# Substitutions in an antibody against a Spirochaeta aurantia protein

The target is the uncharacterized 12.7 kDa protein in the trpE 5' region of Spirochaeta aurantia: MATDASYAAFVVDQAGPRLRVRVGRMFGEYALYVDEKVVGFLCDNRTLLKPTDAGREFFENPEIGHPYPGAKDYWVADDVVEEAPRFQDLLRVTAAALPAPKPRKAKTKTPGAQP

The starting antibody Fv: VH: QVQLVQSGAEVKKPGASVKVSCKASGYTFTDDYMNWVRQAPRQGLEWMGMIDPRYGLTRYAQKFKDRVTMTRDTSTSTVYMELSSLRSEDTAVYYCAREYRLSASIYYIDYWGQGTLVTVSS VL: DIVMTQTPLSLSVTPGQPASISCRSSESLLFSNGKNYLYWYLHKPGQPPQLLIYLASNRASGVPDRFSGSGSGTDFTLKISRVEAEDVGVYYCMQLFNQVGTFGGGTKVEIK

Structure prediction before any mutation:
């Protein structure tokens, strides 16, 4: 399965102009970045975010998703994405809870987005 | 209506810290961001950083990120800016300024505090 | 951080004549919603800065229609169609795109 470019564009639009947001392509799927931190993935037209204590309050009973087989648990945030102000707050608290990114060399392997 | 009232002028020695307060009224404190901007004598306006008072989340200009801390107290609708390791070039008027968020995509800084003069001298 | 460059550094204008101020950003301020996150402020001595234009071209409440903003992407202009005595001060462009704000260096406008 894959993620449509139009879905990825929609997610970026919902994240808004006040955040430094981008997506990185990964063989039909996308990594979602805030402040150059990977906060999650866009897989099968769904938004999967890294769980954080700060982000937990944005969900009643978060559905669990995996961007690829063997991945850690991610929260499916599709309902939150639909509410732009709430999505922006979730992205902000999630990125703040993650460690600063490290410099990266040129890409040598595709991340395991698809089994 | 909307008011931002800042703490009074301060005189500090090099190496000290200063903490400027900004009390907000006339709007829902946690709905809008607060920015801090300074102007040194004969210099331009300089954006220092901002705080989202709902979550206490901050962003700082690269120049200040190692010396500035912005905090808030939601119970008193007050934001604080603390600048450490003061130097003579930190002598400036410091402003808090509300970033009004009309929507997720329309925002602007509209109301400013009266300014707080911080003088750093030996 | 996005660098904002203003020109000229100063203007000396005969009353009633137009003035034009340019602002360039090191990165595009245009978001996918068609809006440019560029702002213009006037700072007069002894007063806090005053918002003139938001989102490149919208006049703030109470700002006279002799002020207009234009431009997109990385190049922006503030125009004053007829400069008046009360327009004296330092004009700043400012961006609030991608979380960290920055001001331009300022343009001093004087009456000659």
């Amino acid at each position: 399965m894959a993620t449509d470019a139009s879905y990825a564009a929609f997610v970026v639009d919902q994240a808004g102009p006040r955040l430094r947001v981008r997506v990185g392509r990964m063989f039909g799927e996308y990594a979602l970045y805030v402040d150059e931190k990977v906060v999650g993935f866009l897989c099968d037209n769904r938004t999967l975010l890294k769980p954080t204590d700060a982000g937990r309050e944005f969900f009643e009973n978060p559905e669990i998703g995996h961007p690829y087989p063997g991945a850690k648990d991610y929260w499916v945030a599709d309902d939150v994405v639909e509410e732009a102000p709430r999505f922006q707050d979730l992205l902000r608290v999630t990125a703040a809870a993650l460690p600063a990114p490290k410099p990266r060399k040129a890409k040598t392997k595709t991340p395991g987005a698809q089994p | 209506q909307v008011q931002l009232v800042q703490s009074g002028a301060e005189v500090k020695k090099p190496g000290a810290s200063v903490k400027v307060s900004c009390k907000a009224s006339g709007y829902t404190f946690t709905d809008d961001y607060m920015n801090w901007v300074r102007q040194a004598p004969r210099q331009g306006l300089e954006w220092m950083g901002m705080i989202d008072p709902r979550y206490g989340l901050t962003r700082y200009a690269q120049k200040f990120k190692d010396r500035v801390t912005m905090t808030r107290d939601t119970s008193t609708s007050t934001v604080y800016m603390e600048l450490s390791s003061l130097r003579s070039e930190d002598t400036a008027v410091y402003y808090c300024a509300r970033e009004y968020r009309l929507s997720a995509s329309i925002y602007y800084i509209d109301y400013w505090g009266q300014g707080t003069l911080v003088t750093v001298s030996s | 951080d996005i660098v904002m460059t203003q020109t000229p550094l100063s203007l000396s204008v005969t009353p009633g004549q137009p003035a034009s101020i340019s602002c360039r950003s090191s990165e595009s301020l245009l978001f996918s919603n068609g809006k440019n996150y560029l702002y213009w402020y006037l700072h007069k001595p002894g007063q806090p800065p005053q918002l003139l234009i938001y989102l490149a071209s919208n006049r703030a409440s109470g700002v006279p229609d002799r002020f207009s903003g234009s431009g997109s992407g990385t190049d922006f202009t503030l125009k004053i169609s007829r400069v008046e005595a009360e327009d004296v001060g330092v004009y700043y462009c400012m961006q609030l795109f991608n979380q960290v704000g920055t001001f331009g260096g300022g343009t001093k406008v004087e009456i000659k």

The site combines a target loop (Gly16 to Arg20), nearby Asp35, and a helical surface bearing Asp89, Arg92 and Val93. Antibody residues are labelled heavy or light, and unlabelled residues are the target's. Numbering is sequential along each chain. All structures and substitution effects are computed predictions, not measurements.

## Heavy Tyr33→Gln, heavy Asp52→Leu, light Gln99→Tyr

Heavy Tyr33 hydrogen-bonds to Arg92, heavy Asp52 salt-bridges it, and the light Gln99 backbone holds Arg18. The mutant is predicted to bind worse than the start. Glutamine keeps the hydrogen bond and tyrosine adds contacts, but leucine merely packs against Arg92. No single cause can be isolated.

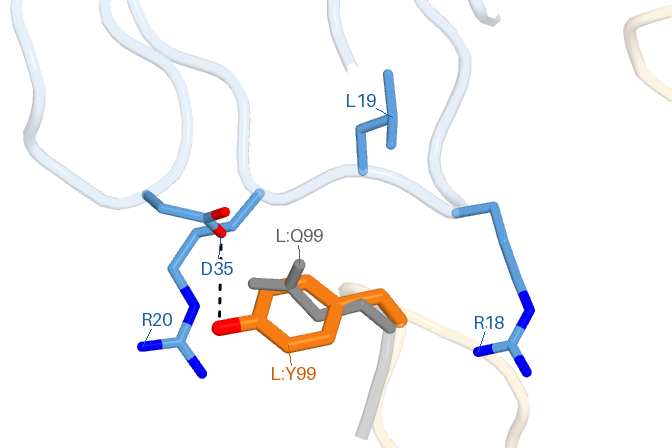
Light Gln99→Tyr (old side chain gray, new orange) with target Arg18, Leu19, Arg20 and Asp35 (blue). Each close-up shows one of several predicted models, with close polar atoms joined by dashes; the discussion ignores those that don't recur across predictions.

## Heavy Tyr107→Ser, light Asn98→Ser, light Gln99→Tyr

Heavy Tyr107 covers Pro17 and Arg18, whose backbones pair with light Asn98 and light Gln99. These substitutions are expected to hurt. The cover and both pairings disappear, probably outweighing the new tyrosine's hydrogen bond to Arg20.

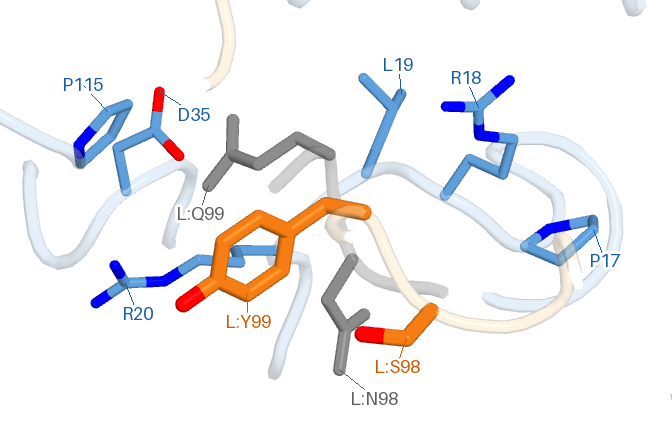
Light Gln99→Tyr and light Asn98→Ser with Pro17 to Arg20 and Asp35.

## Heavy Asp52→Ser

The aspartate pairs with Arg92, close to like-charged Asp89. With serine, predicted binding is far worse. A hydrogen bond replaces the salt bridge, suggesting that a small neutral residue offers Arg92 too little.

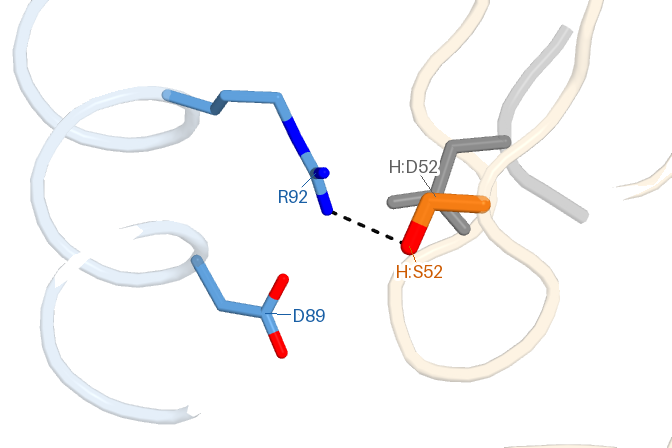
Heavy Asp52→Ser with Asp89 and Arg92.

## Heavy Asp52→Ser, heavy Ala104→Ser, light Asn98→Thr

Heavy Asp52 meets Arg92, heavy Ala104 touches Ala84 and Pro85, and light Asn98 bonds to Pro17. The combination is predicted to be very harmful. Its placement is too uncertain to interpret, though it includes the previous mutant's costly substitution.

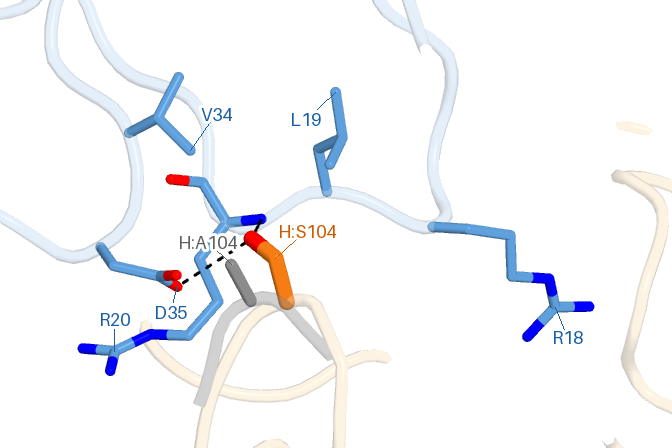
Heavy Ala104→Ser, old binder overlaid on the new pose, with Arg18 to Arg20, Val34 and Asp35.

## Light Asn98→His

The asparagine pairs with Pro17, backbone to backbone. Histidine is expected to help slightly, making this the best design so far. It hydrogen-bonds with Arg18 and the Leu19 backbone and rests against Arg20, perhaps gripping the loop more broadly.

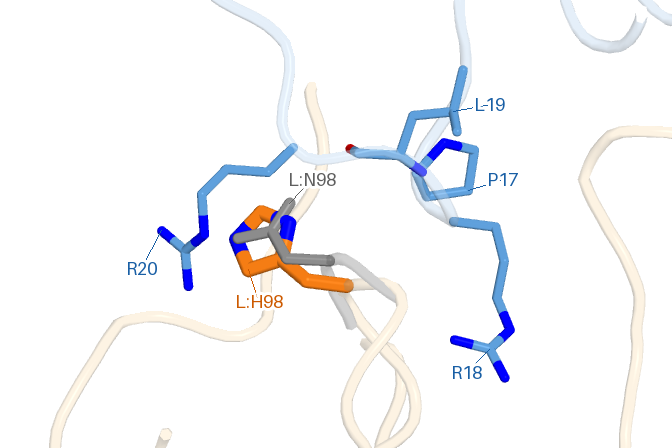
Light Asn98→His with Pro17 to Arg20.

## Light Gln99→Tyr

The glutamine holds Arg18 through its backbone. Tyrosine is predicted to be harmless but no improvement, and is not kept. It adds packing against Leu19 and Arg92, possibly offset by light His98 losing its bond to Arg18.

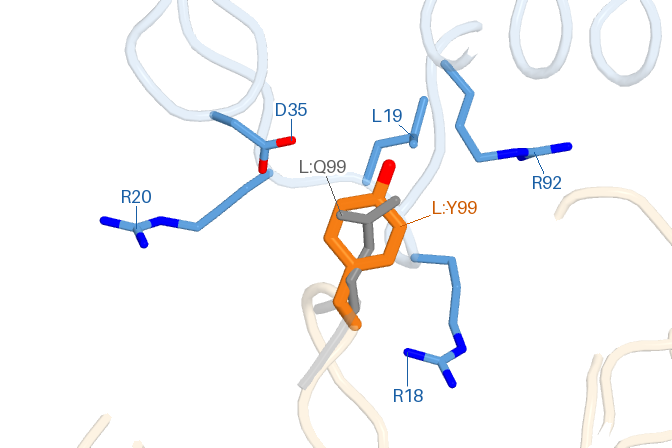
Light Gln99→Tyr with Arg18 to Arg20, Asp35 and Arg92.

## Heavy Tyr33→Asp, light His98→Glu

Heavy Tyr33 contacts Arg92, while light His98 spans Arg18 to Arg20. Predicted binding hardly changes, and neither substitution is kept. Aspartate salt-bridges Arg92, and glutamate contacts Pro17 and Arg20 but loses the Leu19 bond. Gains and losses may cancel.

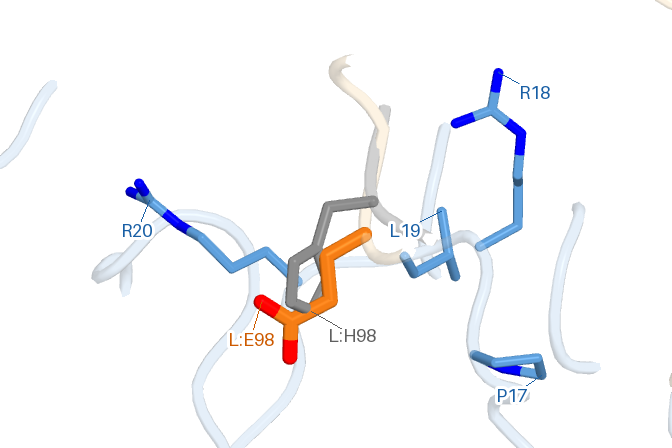
Light His98→Glu with Pro17 to Arg20.

## Light His98→Thr

The histidine lies along Arg18, Leu19 and Arg20. Threonine is expected to hurt greatly. No reliable arrangement emerges, so contacts cannot explain why, although branching close to the backbone might distort this antibody loop.

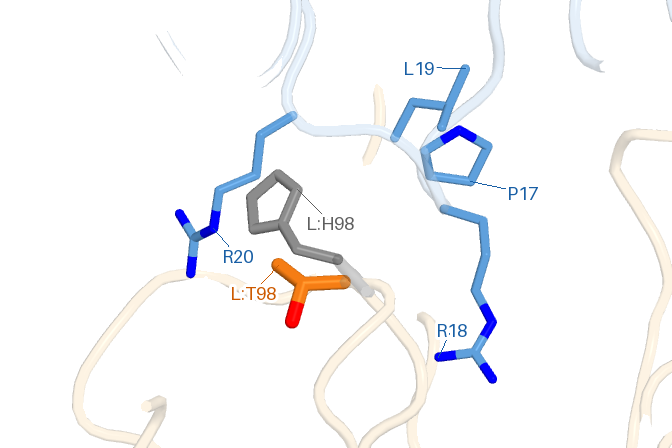
Light His98→Thr with Pro17 to Arg20.

## Heavy Tyr107→Asp, light His98→Ser

Together, the original residues contact Pro17 through Arg20. This mutant is predicted to bind far worse. Its position on the target is uncertain; removing both rings plausibly leaves the target loop unsupported.

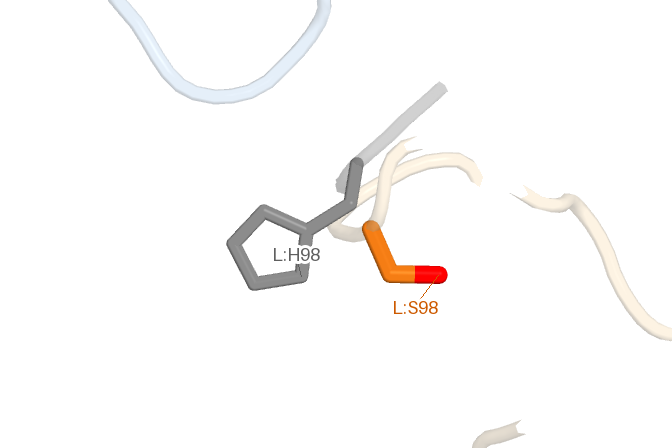
Light His98→Ser, old binder overlaid on the new pose, with no target residue in drawing range.

## Light Tyr37→Met

The tyrosine rests against Pro17. Methionine is predicted to be neutral and is not carried forward. It touches the same proline, suggesting that nonpolar contact serves without an aromatic ring.

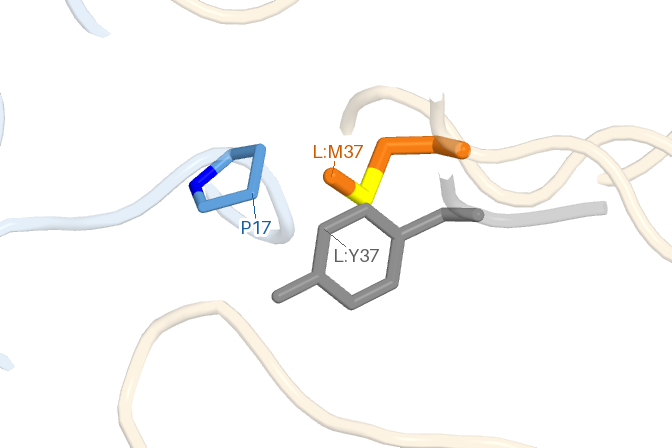
Light Tyr37→Met with Pro17.

## Heavy Tyr55→Met, light Glu27→Tyr

Heavy Tyr55 lies against Asp89 and Val93, and light Glu27 salt-bridges Arg20. The pair is expected to hurt badly. Methionine preserves the packing, but light Tyr27 makes no lasting contact and backbone bonds to the target loop are lost. The missing salt bridge may contribute.

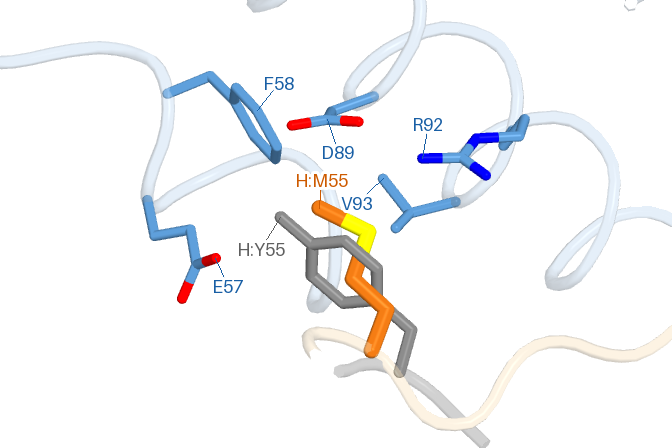
Heavy Tyr55→Met with Glu57, Phe58, Asp89, Arg92 and Val93.

## Heavy Asp52→Leu, heavy Leu102→Lys, light Gln99→Tyr

Heavy Asp52 pairs with Arg92 beside Asp89, heavy Leu102 has no stable contact, and light Gln99 holds Arg18. Predicted to bind better, this mutant becomes the best design so far.

Tyrosine keeps the backbone bonds, fits against Leu19, Arg20 and Arg92, and hydrogen-bonds to Asp35. Leucine only grazes the helix, and lysine finds no steady partner. Relieving repulsion from Asp89 while adding packing may repay the lost salt bridge. Context evidently matters, since the first mutant shares two of these substitutions.

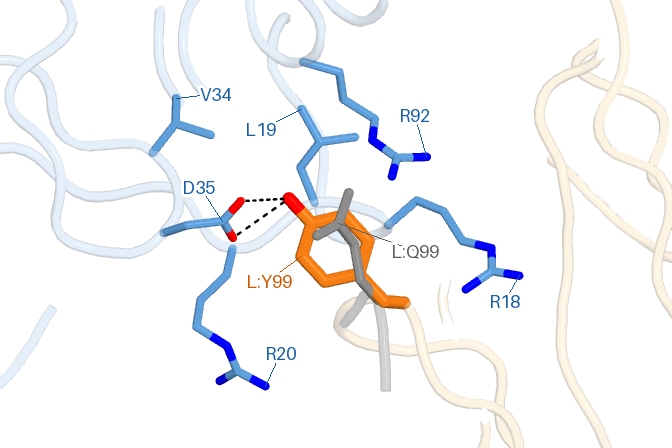
Light Gln99→Tyr with Arg18 to Arg20, Val34, Asp35 and Arg92.

## Heavy Ala104→Ser, light Phe31→Ser, light His98→Ser

Heavy Ala104 now touches Gln14 and Gln88, light Phe31 covers Val12, Gly16 and Pro17, and light His98 holds Pro17 and Arg20. Three serines are predicted to be very harmful. The antibody shifts and both light-chain serines scarcely reach the loop, probably for lack of bulk.

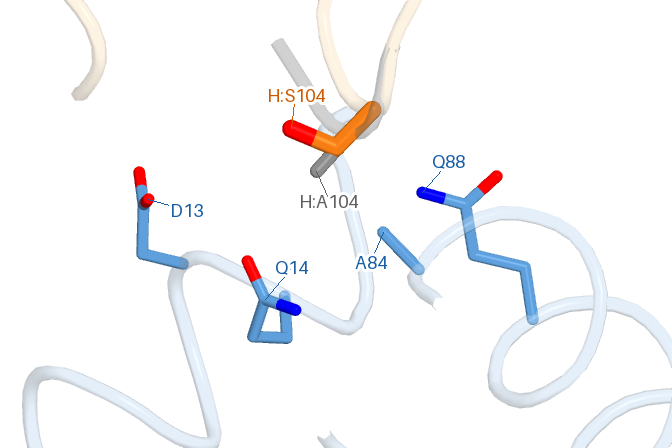
Heavy Ala104→Ser with Asp13, Gln14, Ala84 and Gln88.

## Heavy Arg101→Met, heavy Ala104→Asn, light Val100→Asp

Heavy Arg101 salt-bridges Asp89, heavy Ala104 meets Gln14 and Gln88, and light Val100 brushes Arg18. Worse binding is predicted. In a shifted complex, methionine loses contact, asparagine touches Ala84, and aspartate only skims Arg18. The broken charge pair is one possible cause.

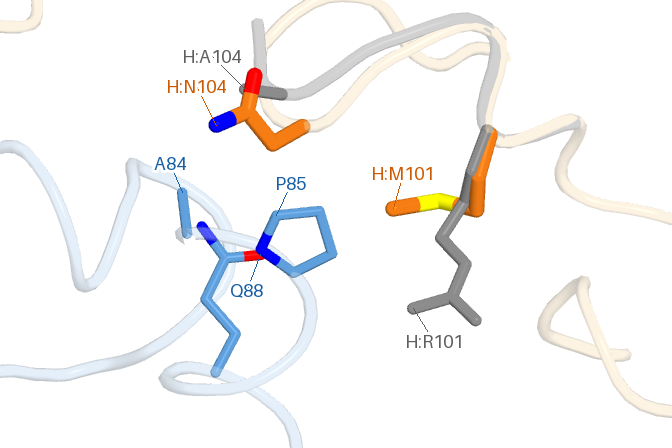
Heavy Ala104→Asn and heavy Arg101→Met, old binder overlaid on the new pose, with Ala84, Pro85 and Gln88.

## Heavy Leu57→Tyr, light His98→Tyr

Heavy Leu57 sits against Arg92 and Val93, and light His98 hydrogen-bonds to Pro17 and Arg20. The tyrosines are expected to hurt severely. Both still touch the target, but the Val93 contact and Arg20 hydrogen bond disappear, as does the heavy Tyr55 bond to Glu57. The larger side chains may fit poorly.

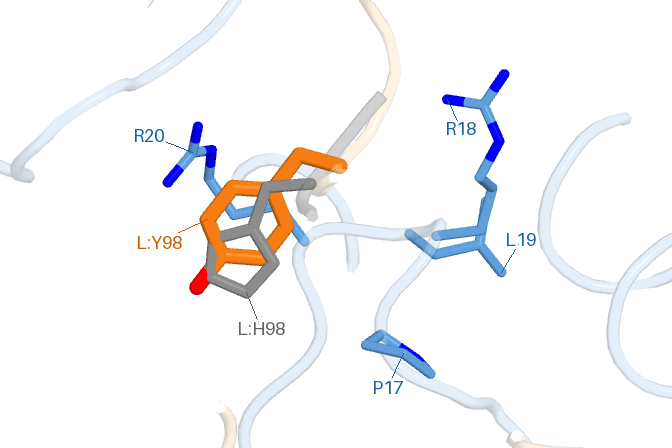
Light His98→Tyr with Pro17 to Arg20.

## Heavy Asp32→Tyr, heavy Ile106→Asp

Neither original residue consistently touches the target. The pair is predicted to be helpful and joins the best design so far. The replacements also lack steady contacts, so the interface does not explain the gain; an indirect effect on loop shape is possible.

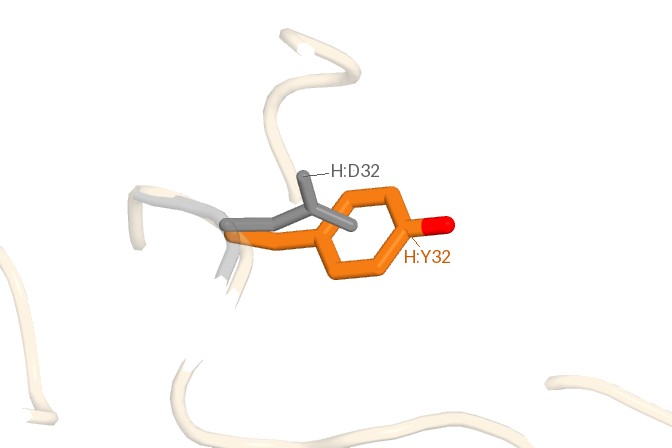
Heavy Asp32→Tyr, with no target residue in drawing range.

## Heavy Tyr55→Ile, light Tyr37→Ser, light Tyr99→Asp

Heavy Tyr55 contacts Glu57, Phe58, Asp89 and Val93, light Tyr37 touches Pro17, and light Tyr99 spans the loop, Asp35 and Arg92. Little change in binding is expected, and the substitutions are not kept. Isoleucine retains the Val93 contact, serine grazes Pro17, and aspartate salt-bridges Arg92, perhaps compensating for lost packing and its closeness to Asp35.

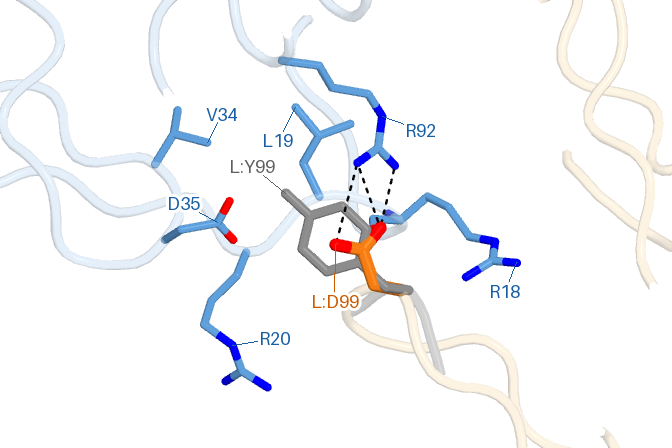
Light Tyr99→Asp with Arg18 to Arg20, Val34, Asp35 and Arg92.

## The resulting design and the target's preferences

The best design overall carries heavy Asp32→Tyr, heavy Asp52→Leu, heavy Leu102→Lys, heavy Ile106→Asp, light Asn98→His and light Gln99→Tyr. It is predicted to bind far better than the start, with a confidently modelled interface.

Its sequence: VH: QVQLVQSGAEVKKPGASVKVSCKASGYTFTDYYMNWVRQAPRQGLEWMGMILPRYGLTRYAQKFKDRVTMTRDTSTSTVYMELSSLRSEDTAVYYCAREYRKSASDYYIDYWGQGTLVTVSS VL: DIVMTQTPLSLSVTPGQPASISCRSSESLLFSNGKNYLYWYLHKPGQPPQLLIYLASNRASGVPDRFSGSGSGTDFTLKISRVEAEDVGVYYCMQLFHYVGTFGGGTKVEIK

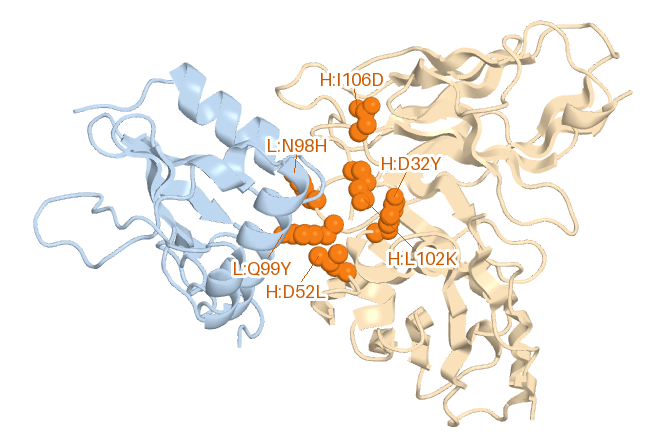
The final complex, target pale blue and binder pale orange, with side chains that differ from the start as orange spheres.

The predictions favor enclosing the target loop with the aromatic rings of light Phe31 and heavy Tyr107, pairing heavy Glu99 with Arg18, and bonding to the loop's backbone through light positions 98 and 99. Histidine is slightly preferred at light 98, whereas light 99 accepts glutamine, tyrosine or, in combination, aspartate.

On the helical surface, they favor hydrophobic packing from heavy 55 and 57, a polar partner for Arg92 at heavy 33, and a positive charge at heavy 101 facing Asp89. They argue against serine at heavy 52 and threonine at light 98 and, less certainly because other substitutions came along, against shrinking the rings of light Phe31 and heavy Tyr107 or removing the charge of light Glu27.